Scientist: The target is the acyl-coenzyme A thioesterase THEM4 from Nitrospirota, and the binder is an antibody Fv, numbered sequentially along each chain.
Target sequence: MKLEDDNYCFACGKNNPCGLKLSFKYLNGKLTTEFIPHKIYQGYKDITHGGIITTILDEVMIQAAIAEGMTPVTAEISVRFKNPLLTNKKVIAEAEIIKRGSRLIEAQSRLLNSSDGTVIAEASAKLIPSK
Starting VH and VL: VH: EVQLQESGTELVKPGASVKISCKASGYTFTDYWMHWVKQRPEQGLEWIGYIILQSGIIKYNEKFKVKATLTADQSSSTAYMQLNSLTSEDSAVYFCKRPLSLFTGIEYWGQGTTLTVSS VL: DIELTQSPSSLSASLGGKVTITCKASQDIKFLLGWYQHKPGKGPRLLIHYASNLAPGIPSRFRGSGSGRDYSFSISNLEGGDIATYYCLQRWQSLTFGGGTKLEIK

Modelled complex:
């Protein structure tokens, strides 16, 4: 099966009306994005859903690999949630590639509250390069 | 132990070229980017550019795009920066550096290469 | 381009004292600011990243704070080994260093 991007990705797709519409910078070995988890992304009242946090953490790791010319697919992701994230609080996510194997890429990512630097969650992933 | 060992002090004439080396040890060379930074006593620190060692992708600060050429030799774990058409403005200390690792909080720098351009 | 205005350009202080250095960015840099110590003959040493997070092995008498455009860095209980030039670095948009602060201790 050929993997194609039609801008409908839930995390970054411009054409997905329900998507997060993340945009990214890749600098100094870090892929960075900002996000405001509006109330529509809540789990429990006024608390951002863990799945949304996981989606952001996964996407920044994927996008780091894409920025280096790869076509990665996530094979495994592990997320540790450290602090709850209230809705409507701006966050920054950063990812880095920590191992660049020909058959396996390892990456890490972190989500922080941008008002006080509190670490909300951390993730690691194994990505499979398709090319 | 991670180390970035740069080439020694260089004294060169205007108009010449010089190639500064940065030998990495203590980690897998291609797992990290390599940055280069210029330091002059009166002007402080300036970012020159980076090379992504696995892929060979390079980005320059526009100020240095013509002046500097970044290369690497994976077999010797050595990054290089060539500076062309040297003038007195190129007299500086030049550092290689590995980017900050998010989870360890550790960043590594070379000891610096002093370049003096004089007639 | 993001400019960092670092103040003061030089400082003189006594052993055991405290100093404060500031770094003002031309725009919001999202906590993506580091503080570095540089001594002649050595590479710069990262002290603080994410504006306030100590790098490994850095004693807690070094502190960073701030948000948005306005950041500060302090050293308490000054020691002779703190004689150095200190720089801020932003990494939100390209890499930009502050002009540096030369610290002398009497």
């Amino acid at each position: 099966m050929k993997l194609e991007d039609d801008n409908y990705c839930f995390a970054c797709g411009k054409n997905n009306p329900c998507g997060l519409k993340l945009s990214f910078k890749y600098l100094n070995g870090k892929l960075t994005t900002e996000f405001i988890p509006h109330k529509i992304y809540q789990g429990y009242k006024d608390i951002t859903h863990g799945g949304i946090i996981t989606t952001i953490l996964d996407e920044v790791m994927i996008q780091a690999a894409i920025a280096e010319g790869m076509t990665p697919v996530t094979a495994e992701i592990s997320v540790r949630f450290k602090n709850p994230l209230l809705t409507n609080k701006k966050v920054i996510a950063e990812a880095e590639i920590i191992k660049r194997g020909s058959r396996l890429i390892e990456a890490q990512s972190r989500l922080l509250n941008s008002s006080d630097g509190t670490v909300i969650a951390e993730a690691s992933a194994k990505l499979i390069p398709s090319k | 132990e991670v180390q970035l060992q740069e080439s020694g002090t260089e004294l060169v004439k205007p108009g010449a070229s010089v190639k500064i080396s940065c030998k990495a040890s203590g980690y897998t060379f291609t797992d990290y980017w390599m940055h280069w930074v210029k330091q002059r006593p009166e002007q402080g620190l300036e970012w020159i550019g980076y090379i992504i060692l696995q892929s060979g992708i390079i980005k320059y600060n526009e100020k240095f795009k013509v002046k500097a050429t970044l290369t690497a030799d994976q077999s010797s774990s050595t990054a290089y920066m060539q500076l062309n058409s040297l003038t007195s403005e190129d007299s500086a200390v030049y550092f290689c550096k590995r980017p900050l690792s998010l989870f360890t909080g550790i960043e590594y720098w070379g000891q610096g290469t002093t370049l003096t351009v004089s007639s | 381009d993001i400019e960092l205005t670092q103040s003061p350009s030089s400082l003189s202080a006594s052993l055991g004292g405290k100093v404060t250095i500031t770094c003002k960015a031309s725009q919001d840099i999202k906590f993506l600011l580091g503080w570095y110590q540089h001594k002649p003959g050595k590479g710069p040493r990262l002290l603080i990243h994410y504006a306030s997070n100590l790098a490994p092995g850095i004693p807690s008498r070094f502190r960073g704070s701030g948000s948005g455009r306005d950041y500060s860095f302090s050293i308490s209980n000054l020691e002779g080994g703190d004689i150095a030039t200190y720089y801020c670095l932003q990494r939100w948009q390209s890499l930009t260093f502050g002009g540096g602060t030369k610290l002398e201790i009497k």
Every structure and every binding outcome we discuss is computed; none has been measured. What's the likely effect of tryptophan in place of VH Phe103 together with tryptophan in place of VL Phe31? Phe103 packs against the target's Gln108, Ser109 and Glu122, and Phe31 against its Ser114, Ser115 and Asp116.

Colleague: Likely a large loss in predicted binding, so the starting design remains the current lead. The model finds no dependable placement for this candidate, leaving no new contacts to read. Tryptophan is bulkier than phenylalanine, so crowding is a possible reason, at either site or both.

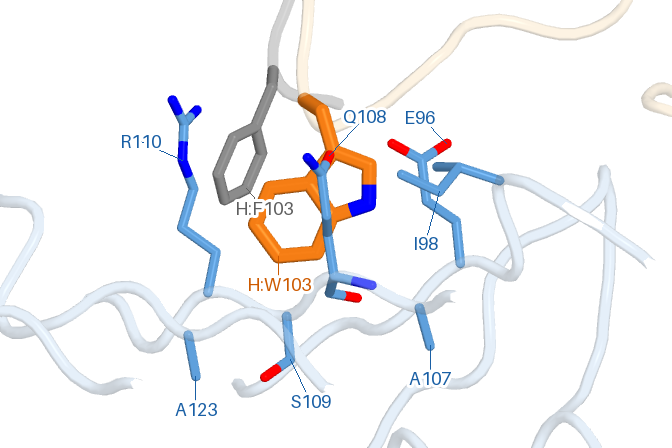
Tryptophan in place of VH Phe103, laid onto the earlier design's pose near Gln108, Ser109 and Arg110; old side chain gray, new one orange, target residues blue. The close-ups each come from a single predicted structure, whose polar contacts are dashed; the description keeps to bonds found in a majority of the models.

Scientist: Does a triple substitution in VH cost us anything: aspartate in place of Thr30, asparagine in place of Ile57 and arginine in place of Leu102? Thr30 and Ile57 only graze Arg100 and Ala67. Leu102 packs on Lys30, Glu94, Ala95 and Glu96, and its backbone hydrogen-bonds to Glu96.

Colleague: Yes, much of the predicted binding is lost, and the current lead stays. Again the model can't settle on a pose. Arginine swaps a greasy side chain for a charged one beside the target's Lys30, which may hurt, but the three substitutions can't be separated.

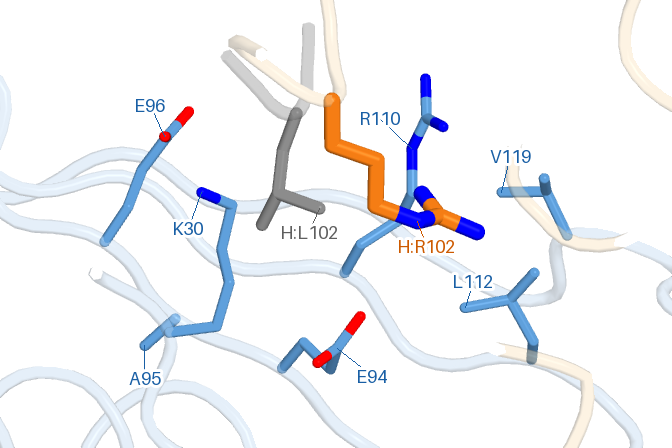
Arginine in place of VH Leu102, laid onto the earlier design's pose, with target residues Lys30, Glu94 and Glu96.

Scientist: Should glycine in place of VH His35, with isoleucine in place of VL Phe31, go into the affinity-maturation round? His35 packs on and hydrogen-bonds to the target's Asn28; Phe31 sits on Ser114, Ser115 and Asp116.

Colleague: Yes; the predicted gain is large, and both substitutions carry forward in a new lead. Gly35 makes no lasting contact, while Ile31 packs on Ile92 and Ser114. VH Tyr50 now packs on Asn28, and the side chains of VL Ser52 and Asn53 hydrogen-bond to the backbones of Asp116 and Gly117. VH Trp33 gives up its hydrogen bond to Glu68. Perhaps the smaller Gly35 makes room for Tyr50, though the pair's effects aren't separated.

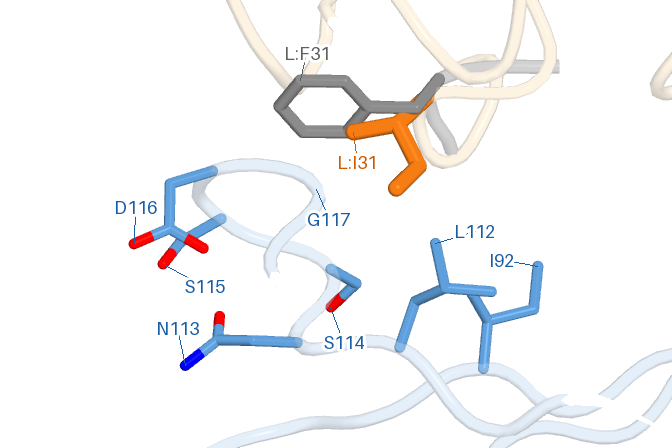
Isoleucine in place of VL Phe31, with target residues Ile92, Ser114, Ser115 and Asp116.

Scientist: True or false: relative to the current lead, proline in place of both VH Tyr32 and VH Phe103 would favor binding? Tyr32 only brushes Arg100, and Phe103 now packs on Gln108.

Colleague: False; it would strongly disfavor binding, by prediction, and the lead is unchanged. No reliable pose emerges. Proline has no aromatic ring and stiffens the backbone, either of which could matter here.

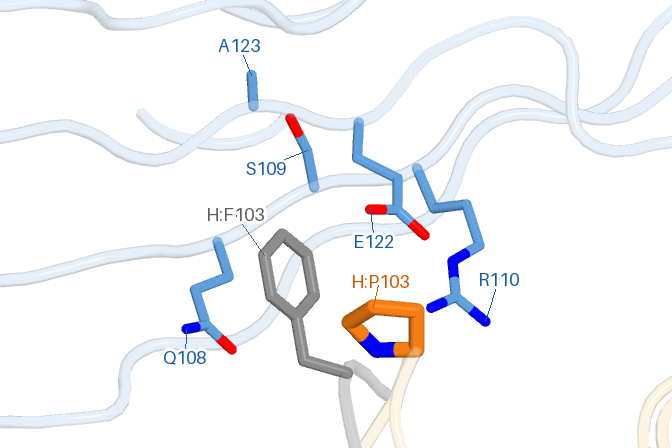
Proline in place of VH Phe103, laid onto the earlier design's pose, with target residues Gln108, Ser109 and Glu122.

Scientist: Is tyrosine in place of VH Phe103, plus threonine in place of VL Ser94, an upgrade or a downgrade? Phe103 still packs on Gln108, and Ser94 lightly touches Leu27 and Asn28.

Colleague: A steep downgrade in predicted binding; the current lead holds. The modelled complex is too uncertain to give contacts. Tyrosine keeps the ring but adds a polar hydroxyl, which may be unwelcome there, though Thr94 could share the blame.

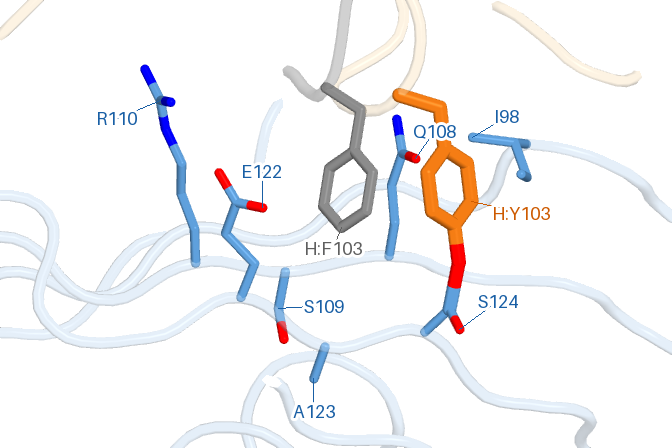
Tyrosine in place of VH Phe103, with target residues Gln108, Ser109, Arg110 and Glu122.

Scientist: What's the likely effect of three together: aspartate in place of VH Tyr50, phenylalanine in place of VL Ile31 and glycine in place of VL Gln93? Tyr50 packs on Asn28, Ile31 on Ile92 and Ser114, and Gln93 skims Lys25 and Leu27.

Colleague: Likely a large gain in predicted binding; all three carry forward into a new lead, which restores the original Phe31. That ring covers Ser114, Ser115, Asp116 and Gly117. Asp50 and Gly93 make only slight contact. Elsewhere, the side chain of VH Lys59 hydrogen-bonds to the backbone of Tyr26, while VL Tyr50 loses its hydrogen bond to Glu94. The broader reach of Phe31 may help, but no single substitution earns the credit.

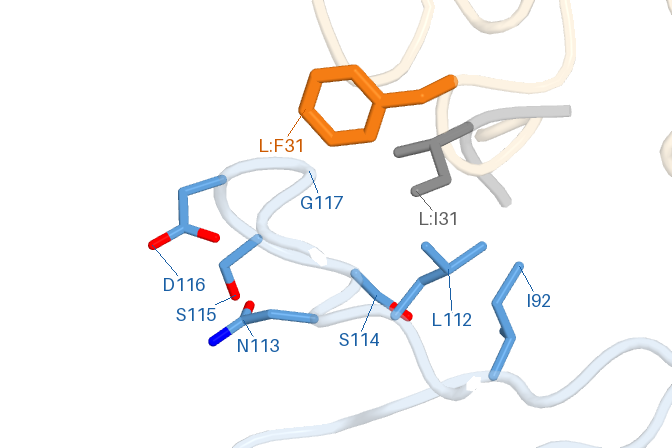
Phenylalanine in place of VL Ile31, with target residues Ile92, Ser114, Ser115 and Asp116.

Scientist: Does threonine in place of VL Phe31, with glutamine in place of VL Leu95, cost us anything? Phe31 covers that stretch from Ser114 to Gly117, and Leu95 packs on Asn28.

Colleague: Yes, a great deal of predicted binding, so the current lead stands. The model offers no trustworthy pose. Threonine is smaller and lacks the ring, so lost surface coverage is a plausible cause, with Gln95 an unresolved second factor.

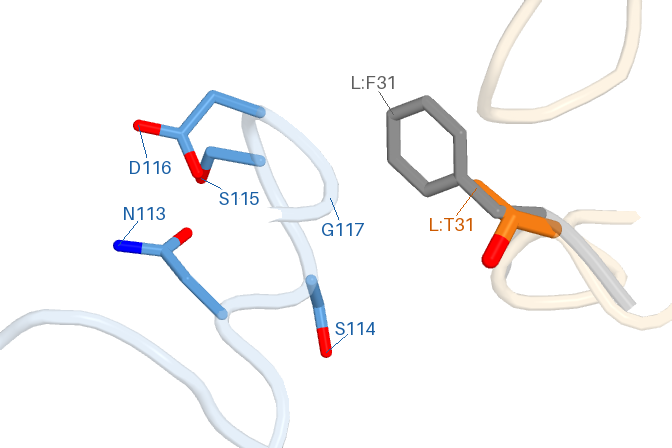
Threonine in place of VL Phe31, laid onto the earlier design's pose, with target residues Ser114, Ser115, Asp116 and Gly117.

Scientist: Should this trio go into the affinity-maturation round: glycine in place of VH Asp31, phenylalanine in place of VH Leu100 and serine in place of VL Leu95? Asp31 hydrogen-bonds to Arg100 through its backbone and to Arg100's backbone through its side chain. Leu100 has a backbone hydrogen bond to Lys30, and Leu95 packs on Asn28.

Colleague: No; it seems to undermine predicted binding badly, and the lead is kept. Gly31 retains only the backbone bond. Phe100 keeps its own and also packs on Lys30, while Ser95 hydrogen-bonds to Asn28. Glycine has no side chain to replace aspartate's bond, which may be part of the loss.

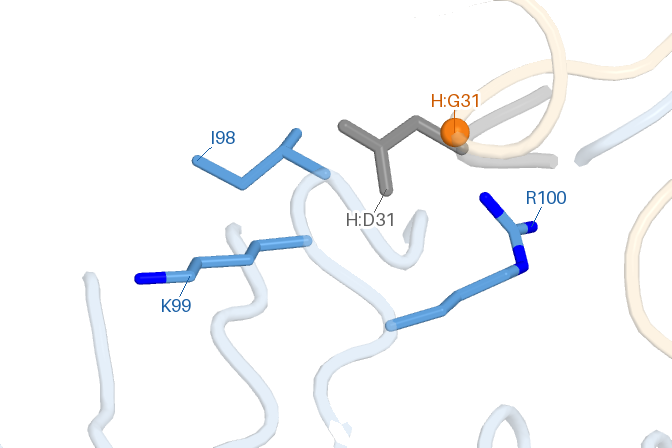
Glycine in place of VH Asp31, with target residues Ile98, Lys99 and Arg100.

Scientist: True or false: proline in place of VH Asp50, glutamine in place of VH Ser55 and leucine in place of VH Phe103 would together favor binding? Asp50 and Ser55 just touch Asn28 and Glu68; Phe103 packs on Gln108, Ser109, Arg110 and Glu122.

Colleague: False; predicted binding drops sharply, and the current lead remains. There is no pose worth interpreting. Leucine is greasy but not aromatic, so losing the flat ring may contribute.

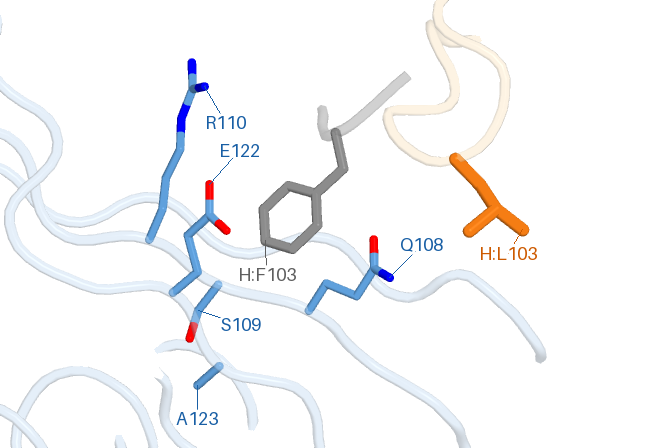
Leucine in place of VH Phe103, laid onto the earlier design's pose, with target residues Gln108, Ser109, Arg110 and Glu122.

Scientist: Upgrade or downgrade: asparagine in place of VH Asp31, aspartate in place of VH Trp33 and tyrosine in place of VH Asp50? Asp31 has its two hydrogen bonds to Arg100, Trp33 packs on Tyr26, Leu27, Asn28 and Gly29, and Asp50 barely meets Asn28.

Colleague: A clear downgrade in predicted binding; the lead doesn't change. Asn31 preserves both hydrogen bonds. Tyr50 packs on Tyr26, Leu27 and Asn28 and bonds to Tyr26's backbone. Asp33 hydrogen-bonds to Tyr26 and to Gly29's backbone, but its negative charge lies near Glu68. That repulsion, plus the lost tryptophan surface, probably outweighs the new bonds.

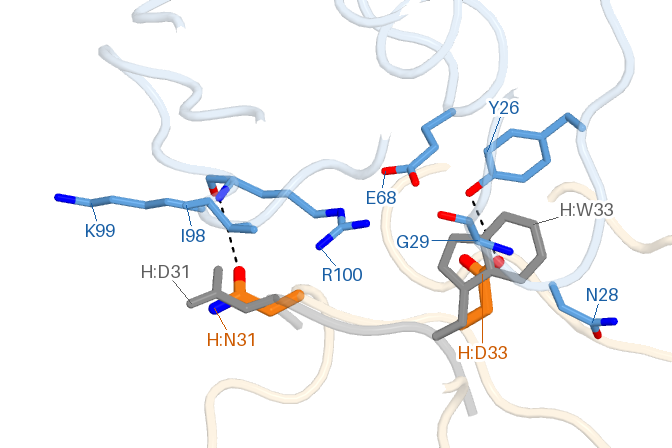
Aspartate in place of VH Trp33 and asparagine in place of VH Asp31, with target residues Tyr26, Asn28, Glu68 and Arg100.

Scientist: What's the likely effect of tyrosine in place of both VH Gln54 and VH Leu102? Gln54 packs on Arg100. Leu102 packs on Lys30, Glu94, Glu96 and Arg110, with its backbone bonded to Glu96.

Colleague: Likely a large loss in predicted binding, leaving the current lead in place. The model can't place this candidate with confidence. Tyrosine is larger and more polar than leucine, so it may fit poorly at 102, but Tyr54 clouds the reading.

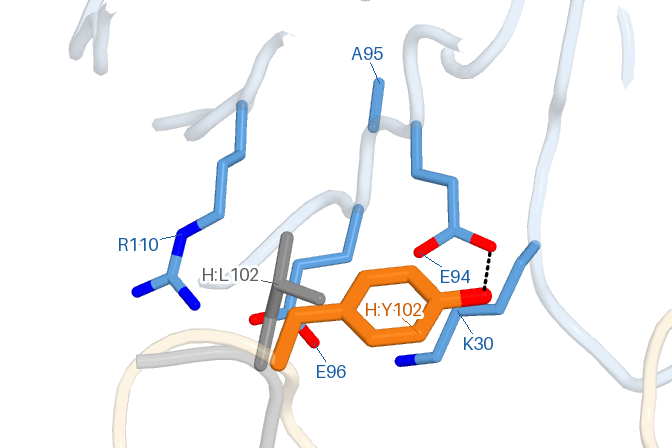
Tyrosine in place of VH Leu102, with target residues Lys30, Glu94, Glu96 and Arg110.

Scientist: Does a VL trio cost us anything: tryptophan in place of Phe31, tyrosine in place of Leu32 and isoleucine in place of Leu95? Phe31 packs along Ser114 to Gly117, Leu32 on Ile92 and Glu94, and Leu95 on Asn28.

Colleague: Yes, the predicted loss is large, and the lead stays put. Yet Trp31 and Ile95 keep their predecessors' contacts, and Tyr32 packs on Lys30 and Glu94 while hydrogen-bonding to Glu94. These contacts don't explain the result.

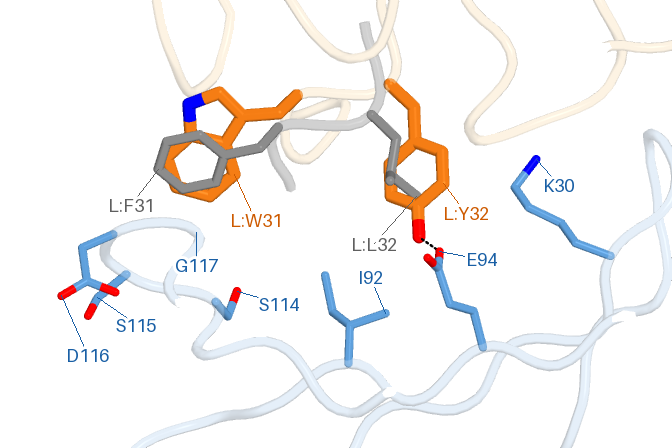
Tryptophan in place of VL Phe31 and tyrosine in place of VL Leu32, with target residues Lys30, Ile92, Glu94 and Ser115.

Scientist: Should glycine in place of VH Asp50, with tyrosine in place of VH Leu102, go into the affinity-maturation round? Asp50 hardly touches Asn28; Leu102 has the same packing and backbone bond as before.

Colleague: No; predicted binding falls heavily, and the current lead is retained. Gly50 has no stable contact. Tyr102 still packs on Lys30, Glu96 and Arg110 but leaves Glu94, and its backbone bond moves to Arg110. Trp33 also loses Tyr26 and Leu27. Tyrosine's extra bulk may disturb the fit, though Gly50 could contribute.

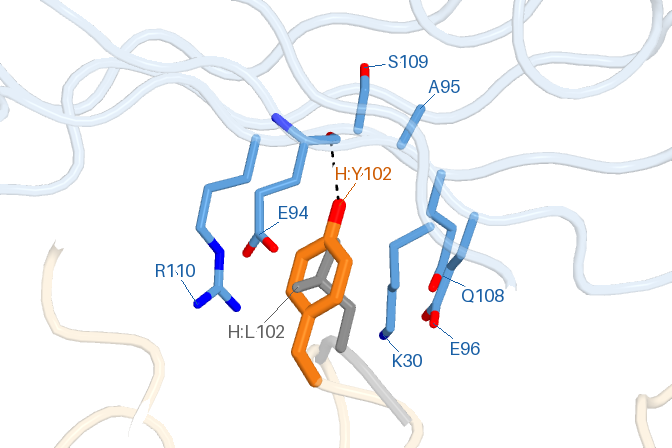
Tyrosine in place of VH Leu102, with target residues Lys30, Glu94, Glu96 and Arg110.

Scientist: True or false: glutamine in place of VH Thr30, glutamate in place of VH Lys59 and tyrosine in place of VL Arg91 would favor binding? Thr30 grazes Arg100, Lys59 packs on Tyr26 and bonds to its backbone, and Arg91 forms a salt bridge with Glu94, close to the like-charged Arg110.

Colleague: False; it would greatly disfavor binding, by prediction, and the lead survives. Gln30 has no steady contact, Glu59 packs on Leu27 and bonds to Asn28's backbone, and Tyr91 packs on Lys30. Uncharged tyrosine cannot replace the salt bridge, a likely part of the loss.

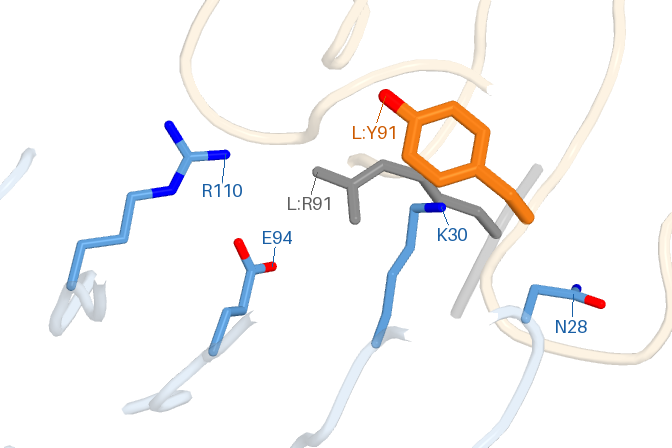
Tyrosine in place of VL Arg91, with target residues Asn28, Lys30, Glu94 and Arg110.

Scientist: Upgrade or downgrade: tyrosine in place of VH Asp31, aspartate in place of VL Leu32 and phenylalanine in place of VL Ser94? Asp31 has its paired bonds to Arg100, Leu32 packs on Ile92 and Glu94, and Ser94 touches Leu27 lightly.

Colleague: A downgrade, plainly, in predicted binding; the current lead is unchanged. Tyr31 packs on Lys99 and Arg100 but keeps only the backbone bond. Phe94 packs on Leu27. Asp32 forms a salt bridge with Lys30, yet sits near Glu94, and that like charge may offset the benefit.

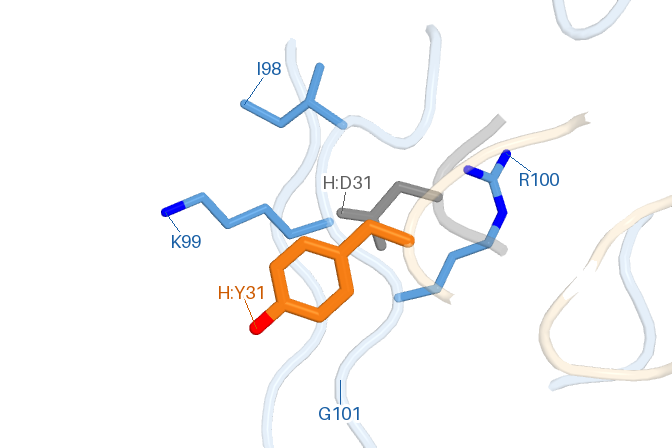
Tyrosine in place of VH Asp31, with target residues Ile98, Lys99 and Arg100.

Scientist: Which candidate finishes as the overall best, and how does it differ from the start?

Colleague: The one with Asp50 and Gly93, predicted to bind far better than the start. It has three net substitutions: glycine in place of VH His35, aspartate in place of VH Tyr50 and glycine in place of VL Gln93.
Final VH and VL: VH: EVQLQESGTELVKPGASVKISCKASGYTFTDYWMGWVKQRPEQGLEWIGDIILQSGIIKYNEKFKVKATLTADQSSSTAYMQLNSLTSEDSAVYFCKRPLSLFTGIEYWGQGTTLTVSS VL: DIELTQSPSSLSASLGGKVTITCKASQDIKFLLGWYQHKPGKGPRLLIHYASNLAPGIPSRFRGSGSGRDYSFSISNLEGGDIATYYCLQRWGSLTFGGGTKLEIK

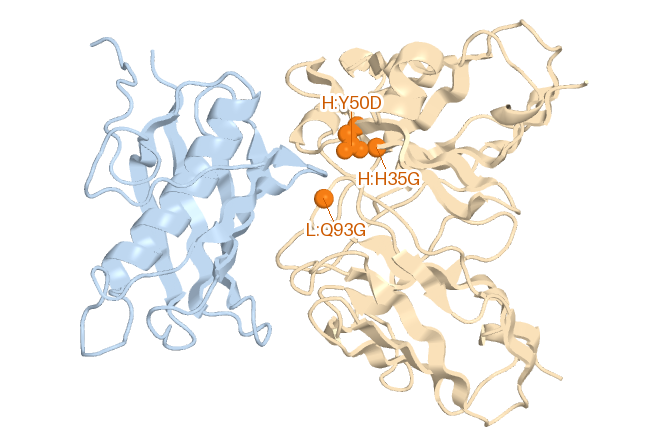
The whole final complex, target pale blue and binder pale orange, with side chains that differ from the start as orange spheres.

Scientist: So what does this target want from a binder?

Colleague: The predictions favor greasy or aromatic side chains at the core. At VH 103, keep phenylalanine against Gln108, Ser109, Arg110 and Glu122; tryptophan, tyrosine, leucine and proline all appear in losing candidates. At VH 102, keep leucine rather than arginine or tyrosine. VH Trp33 covers Tyr26 to Gly29, where an acid risks repulsion from Glu68. VL Phe31 suits the Ser114 to Gly117 stretch. Isoleucine there appears in one improved candidate, but threonine and tryptophan only in losing ones. VL Leu95 also looks worth keeping against Asn28.

Around that core, charge and hydrogen bonding should match: VL Arg91 pairs with Glu94, VH Asp31 bonds to Arg100, and VH Lys59 reaches Tyr26's backbone. Avoid placing acids near Glu68 or Glu94. Glycine at VH 35 and VL 93 and aspartate at VH 50 belong to the best design despite touching little. Nearly every lesson carries some doubt, because each candidate combines substitutions.